Substitutions in a minibinder against a BlaI/MecI/CopY family regulator

The target was a transcriptional regulator of the BlaI/MecI/CopY family from Peptostreptococcus.

Target sequence: MRGLLTKLSDREEDVMSILWNTDKSLTATEIFHCNEEISKNTIQVVLRNLLKKEYIKVSDVVYSGTTLSRSYTYLITAEEYAADQLQALKNSTFSFSHTAFYEYMKKYGNQDILDGIKKNA

Starting binder sequence: EPTKRERLIMLAMAAYLFYEIFEEKGEEELKREFGRILARMVRMIRSGGRYTEEDVKEVQEELRRLAKKA

Here is the predicted structure of the unmutated complex.
């Protein structure tokens, strides 16, 4: 899974962020009401793309007023996506040894963070 | 001297190490706490610089708080 996730556009990330901030599945209309800066037409396109990319699934078909609408929930967690993105950034931005990482963190005032890592490793 | 982007990437890597440690240990609450700060930092990195020095300091302090609590 990590390092293999399909890239998301900015709008796709925006919709995923909405889904990741809730415990339940949402319809396109509910997603629209979370961020009305994204048009409902755009949200429908984004949802179709996210289904294709396997980031989300249809969870149920529910009433939205008098019509039936699909509700969506995430398949990829926010944490899984973040871990994949960090791995991609590491590969493309720089790579270094654990020694170089620890020396860097220590040099720039992060010894307390390093101490926490060591205590729990 | 490292750029704010380089500092942010290093902080994100530290959060990722905590996330992996607590995932391995089955410490779900700690894993989620570090996962949330990791996700925030990755989104900042991907924003193409639409964050400030204060934003970097804020996530650094939150990571410090979590690291001391852990």
């Amino acid at each position: 899974m990590r390092g293999l996730l399909t890239k998301l556009s900015d709008r796709e990330e925006d919709v995923m962020s909405i889904l990741w901030n809730t415990d339940k599945s949402l319809t396109a209309t509910e997603i629209f009401h979370c961020n009305e800066e994204i048009s409902k037409n755009t949200i429908q396109v984004v949802l179709r793309n996210l289904l294709k990319k396997e980031y989300i699934k249809v969870s149920d078909v529910v009433y939205s007023g008098t019509t039936l609408s699909r509700s969506y929930t995430y398949l990829i967690t926010a944490e899984e996506y973040a871990a994949d993105q960090l791995q991609a950034l590491k590969n493309s931005t720089f790579s270094f040894s654990h020694t170089a990482f620890y020396e860097y963190m220590k040099k720039y005032g992060n010894q307390d963070i390093l101490d926490g890592i060591k205590k729990n490793a | 001297e490292p750029t704010k982007r380089e500092r942010l990437i290093m902080l994100a890597m530290a959060a990722y190490l905590f996330y992996e440690i607590f995932e391995e240990k089955g410490e779900e609450e700690l894993k989620r706490e570090f996962g949330r700060i990791l996700a925030r930092m990755v989104r900042m990195i991907r924003s193409g610089g639409r964050y400030t020095e204060e934003d970097v300091k804020e996530v650094q302090e939150e990571l410090r708080r979590l690291a001391k609590k852990a």

All structures and binding outcomes here were predicted by computer rather than measured.

The first trial put methionine in place of the binder's Arg7, which grazed target Tyr104 from helix 1. The substitution was computed to be neutral, so the starting sequence remained the working design. Met7 settled against target Tyr108, but gains and losses elsewhere may have evened things out.

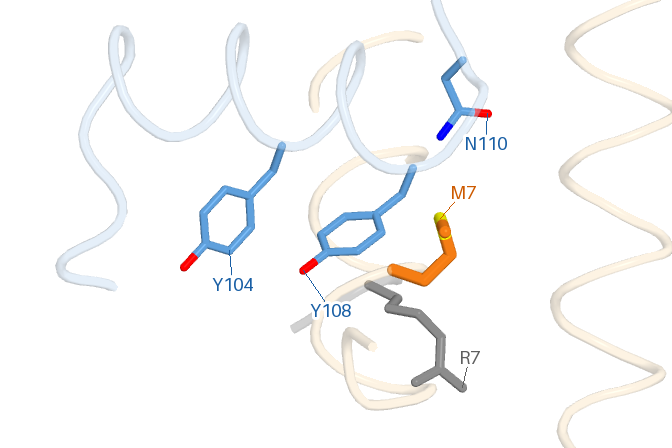
Methionine (orange) in place of Arg7 (gray), with target Tyr104, Tyr108 and Asn110 in blue. Throughout, dashed lines are the polar contacts of just the one model drawn; only those that persist from model to model count as bonds in the text.

Next came valine in place of Ala39, a helix 2 residue just within reach of target Ala78 and Ala82. This was computed to be favorable and was kept. Val39 packed against both alanines and target Glu79, suggesting that its extra methyl groups filled a small gap.

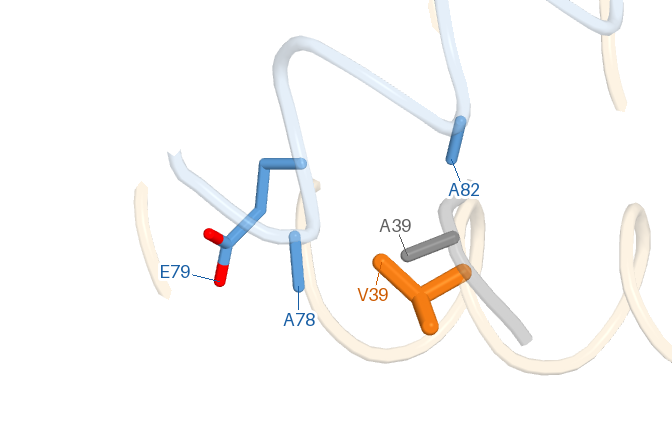
Valine in place of Ala39, beside target Ala78, Glu79 and Ala82.

The third trial put tyrosine in place of Leu11 and serine in place of the terminal Ala70. Leu11 had brushed target Met105, Asn110 and Ile113, and Ala70 had brushed Lys119 and Asn120. Computed to be favorable, the pair joined the working design. Tyr11 rested on target Met105, while Ser70 hydrogen-bonded to Asn120 and, through its backbone, Lys119. Either the added packing or the polar anchoring could have helped.

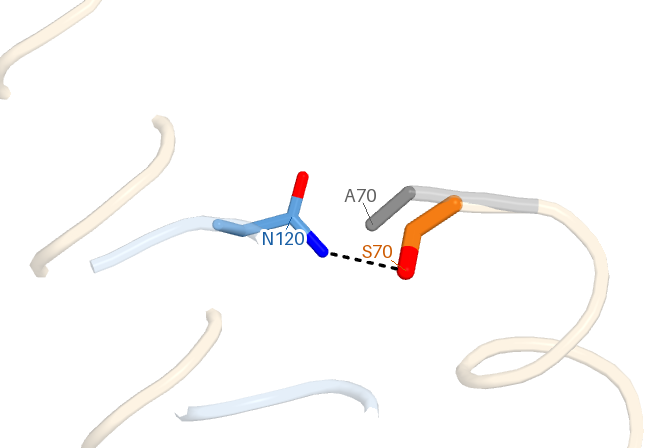
Serine in place of Ala70, with target Asn120.

Tryptophan in place of Tyr16 was then tried with leucine in place of Ala67. Tyr16 had leaned on target Ala83, and Ala67, in helix 3, had skimmed target Ile113 and Gly116. The computed effect was neutral, and neither was kept. Trp16 also reached target Leu86 and Gln87, and Leu67 met Ile113, but binder Leu63 and Arg64 stopped packing on that isoleucine, perhaps cancelling the gain.

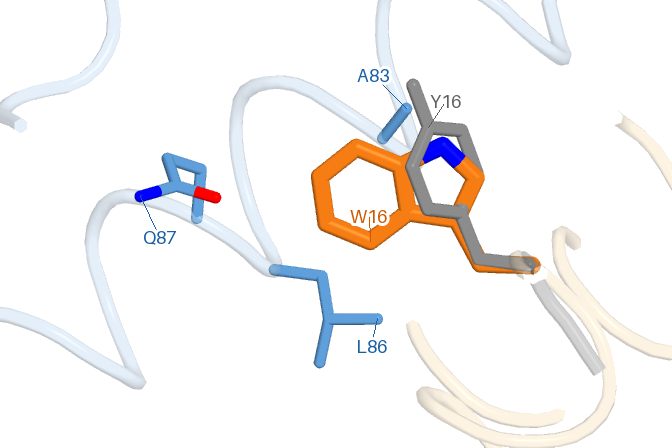
Tryptophan in place of Tyr16, with target Ala83, Leu86 and Gln87.

The fifth trial put glycine in place of Tyr19, which lay against target Glu79, and isoleucine in place of the lightly engaged Ala67. Together they were computed to be strongly unfavorable. Ile67 reached target Ile113, but Gly19 held no lasting contact. Glycine removes the side chain and tends to loosen helices, which may have contributed.

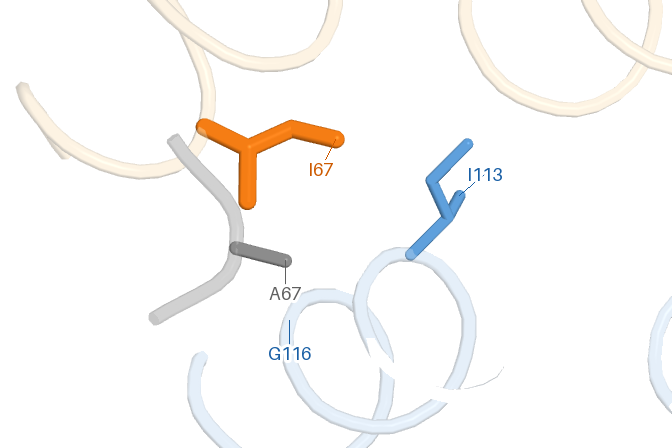
Isoleucine in place of Ala67, near target Ile113 and Gly116.

Leucine in place of Glu6, which touched target Phe94, came next, alongside arginine in place of Lys68, which had no stable partner. This pair was also computed to be strongly unfavorable. Leu6 met target Tyr104 instead, Arg68 stayed unengaged, and binder Ser70 lost its bond to target Lys119. These modest shifts did not clearly explain so large a drop.

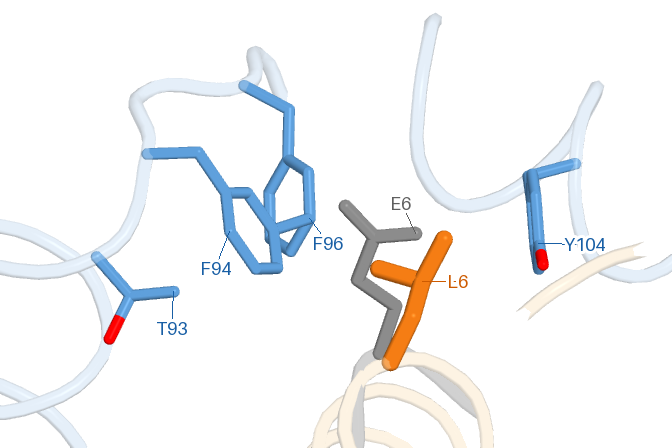
Leucine in place of Glu6, with target Thr93, Phe94, Phe96 and Tyr104.

The seventh trial changed helix 1 with phenylalanine in place of both Ile9 and Met10, and leucine in place of Tyr16. On the target, Ile9 had touched Thr93 and Phe94, Met10 had touched Phe101, Tyr104 and Met105, and Tyr16 had touched Ala83. The set was computed to be favorable and carried forward. Phe9 now met target Leu86 and Phe96, Phe10 sat among Phe96, Phe101 and Tyr104, and Leu16 spanned Ala83 and Leu86. A closer fit to this hydrophobic surface seemed likely, though no substitution could be credited alone.

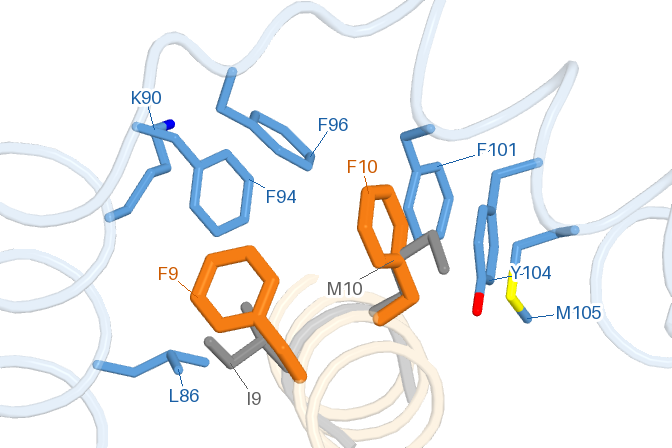
Phenylalanine in place of Ile9 and Met10, with target residues including Leu86, Phe96, Phe101 and Tyr104.

Then came methionine in place of Leu17, which contacted target Phe101, and alanine in place of Ser70, which bonded to target Lys119 and Asn120. The result was computed to be neutral, leaving the working design unchanged. Met17 added target Ile117 while Ala70 gave up the Asn120 bond, possibly an even trade.

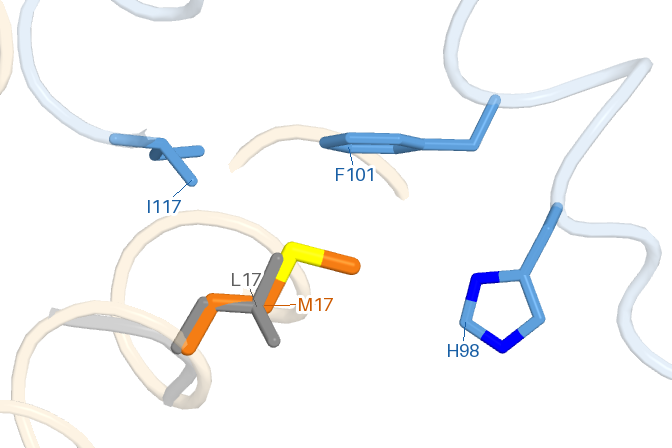
Methionine in place of Leu17, with target His98, Phe101 and Ile117.

In helix 2, the ninth trial put phenylalanine in place of Leu38, which rested on target Ala83, and tyrosine in place of Arg43, which grazed target Ser17 and Trp20. The pair was computed to be highly unfavorable. The binder could not be placed reliably, so no contacts were available to explain why.

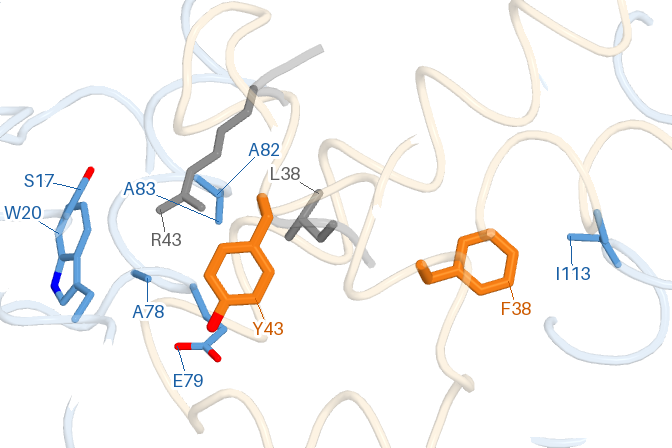
Phenylalanine in place of Leu38 and tyrosine in place of Arg43, overlaid on the earlier pose near target Ser17, Trp20, Ala82 and Ala83.

Phenylalanine in place of Leu38 returned with tyrosine in place of Phe9 and valine in place of Leu63. Phe9 had contacted target Leu86 and Phe96, and Leu63 had contacted Ile113. The combination was computed to be strongly unfavorable. Phe38 met target Ala82 and Leu86, Tyr9 met Phe94 and Phe96, and Val63 scarcely reached Ile113. Salt bridges to target Arg2 also disappeared. Both Phe38 variants fared badly, hinting that the ring was too bulky, but neither isolated it.

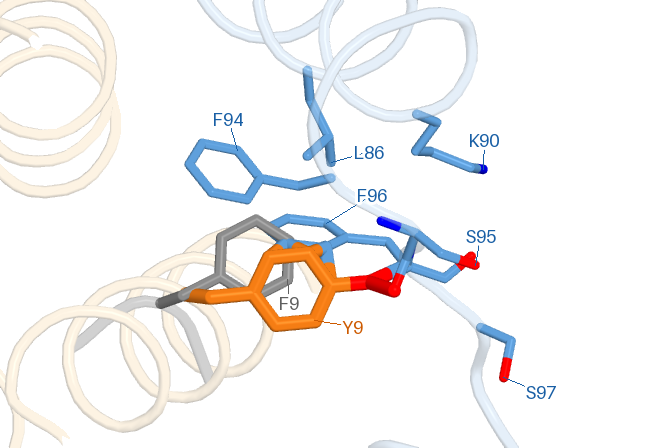
Tyrosine in place of Phe9, with target residues including Leu86, Phe94 and Phe96.

The eleventh trial tested arginine in place of Lys68 alone, the lysine now grazing target Lys119. It was computed to be unfavorable. Arg68 gained a salt bridge to target Asp112, so the contacts did not account for the decline.

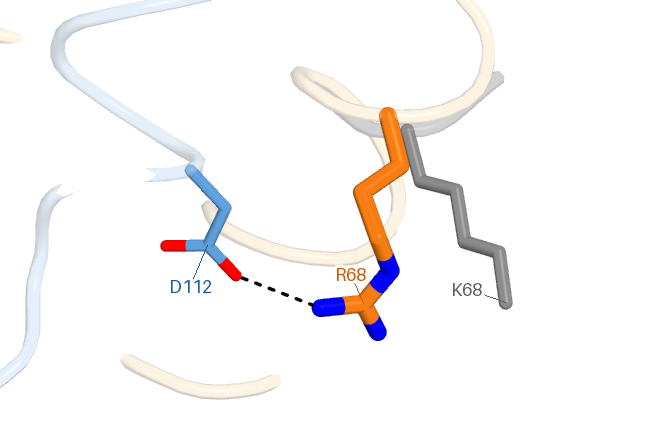
Arginine in place of Lys68, with target Asp112.

Serine in place of Arg36 followed, at a helix 2 position that only brushed target Glu79. This substitution was computed to be strongly unfavorable, and no dependable binding arrangement emerged. Arginine may have supplied longer-range attraction to the glutamate, or supported the helix better than serine.

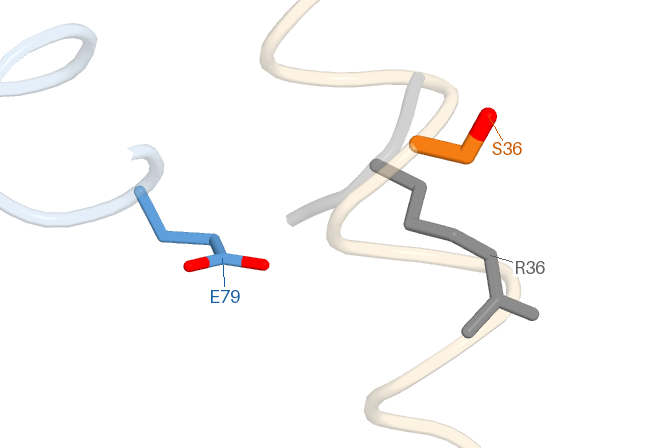
Serine in place of Arg36, overlaid on the earlier pose with target Glu79.

The thirteenth trial put arginine in place of Glu20, a salt-bridge partner of target Arg2, and proline in place of Arg64. In helix 3, Arg64 had paired with target Asp112, touched Ile113 and hydrogen-bonded to the Gly109 backbone. The change was computed to be unfavorable. Arg20 merely skimmed target Ala83, and Pro64 lay against Asn110 and Ile113 without those polar bonds. Repulsion from target Arg2 or helix distortion by proline could have been responsible.

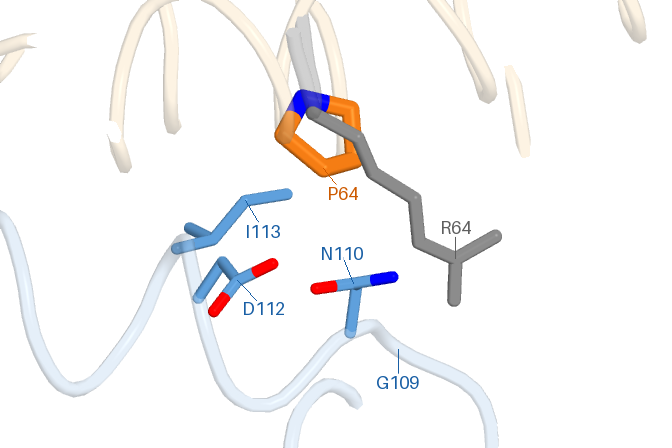
Proline in place of Arg64, with target Gly109, Asn110, Asp112 and Ile113.

Next, arginine in place of Val42, which touched target Ala82 from helix 2, accompanied valine in place of Arg64, still paired with target Asp112. These were computed to be favorable and entered the working design. Arg42 stretched along target Tyr81, Ala82, Gln85 and Leu86 and formed a salt bridge with Glu13. Val64 packed against target Asn110, Asp112 and Ile113. The new packing and charge pairing plausibly outweighed the polar bonds lost with Arg64.

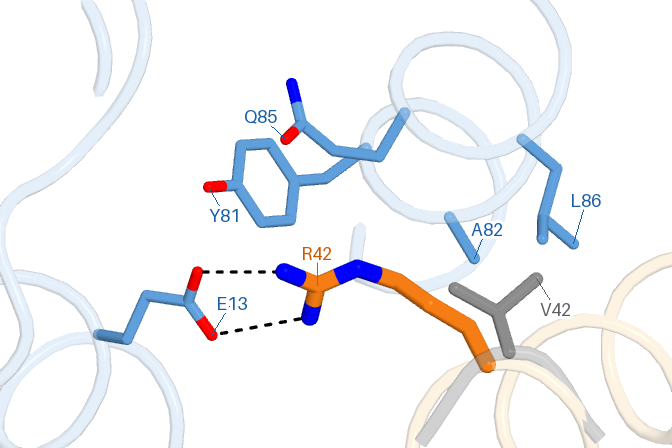
Arginine in place of Val42, with target Glu13, Tyr81, Ala82, Gln85 and Leu86.

The fifteenth trial put phenylalanine in place of Leu16, which covered target Ala83, Leu86 and Gln87, and lysine in place of Leu63, which covered target Ile113. The outcome was computed to be strongly unfavorable, with the binder's placement uncertain. Crowding by the ring or a charge against the isoleucine might have been the cause.

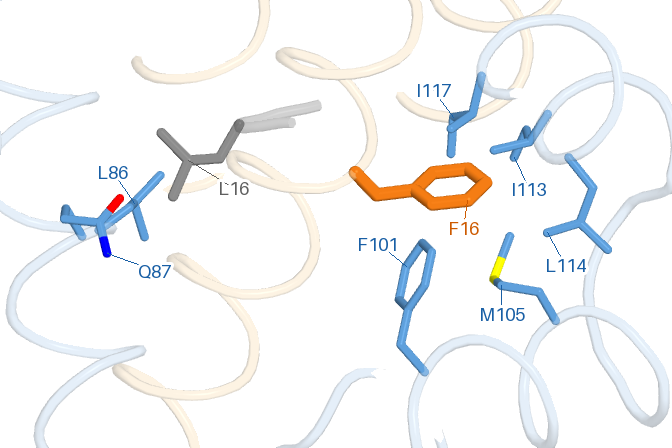
Phenylalanine in place of Leu16, overlaid on the earlier pose with target residues including Leu86, Gln87 and Phe101.

Another trial put arginine in place of Glu1, which had no lasting target contact, and proline in place of Val39, which sat against target Ala78, Glu79 and Ala82. It too was computed to be highly unfavorable and gave no trustworthy complex. Proline may have disrupted helix 2, although its effect was not separated from the charge reversal.

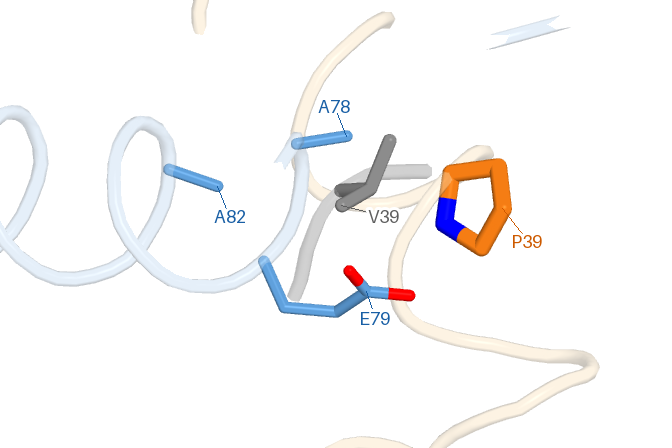
Proline in place of Val39, overlaid on the earlier pose with target Ala78, Glu79 and Ala82.

The best design overall came from the fourteenth trial, carrying Phe9, Phe10, Tyr11, Leu16, Val39, Arg42, Val64 and Ser70. It was computed to be far more favorable than the start, with a confidently modelled interface.

Final binder sequence: EPTKRERLFFYAMAALLFYEIFEEKGEEELKREFGRILVRMRRMIRSGGRYTEEDVKEVQEELVRLAKKS

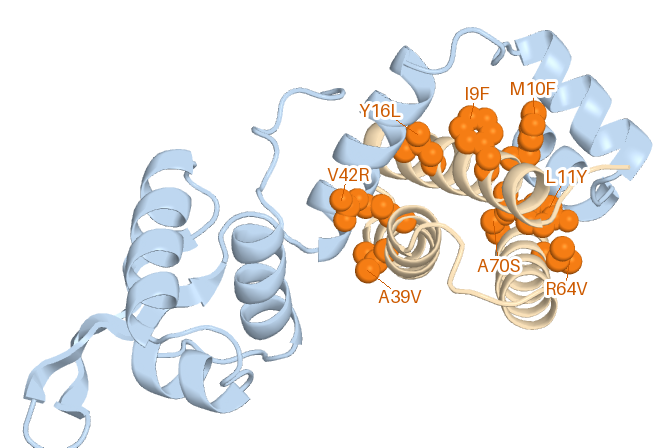
The final complex, with the target pale blue, the binder pale orange and side chains that differ from the start as orange spheres.

Against this target, the predictions favored a hydrophobic face on binder helix 1. Phe9, Phe10 and Met13 covered the target's aromatic patch of Phe96, Phe101 and Tyr104, Leu16 met target Ala83 and Leu86, and Leu17 and Phe18 met target Ile117. On helix 2, they favored aliphatic residues at 38 and 39, with arginines at 42 and 46 facing target Glu13. Nonpolar residues at binder positions 63 and 64 suited target Ile113, and serine at 70 offered a hydrogen bond to target Asn120.

The predictions disfavored serine at binder position 36 and arginine at 68, each tested alone. Less certainly, because the substitutions came in combinations, they argued against glycine or proline within helices, phenylalanine at 38, a shorter or charged side chain at 63, and a positive charge at 20, opposite target Arg2.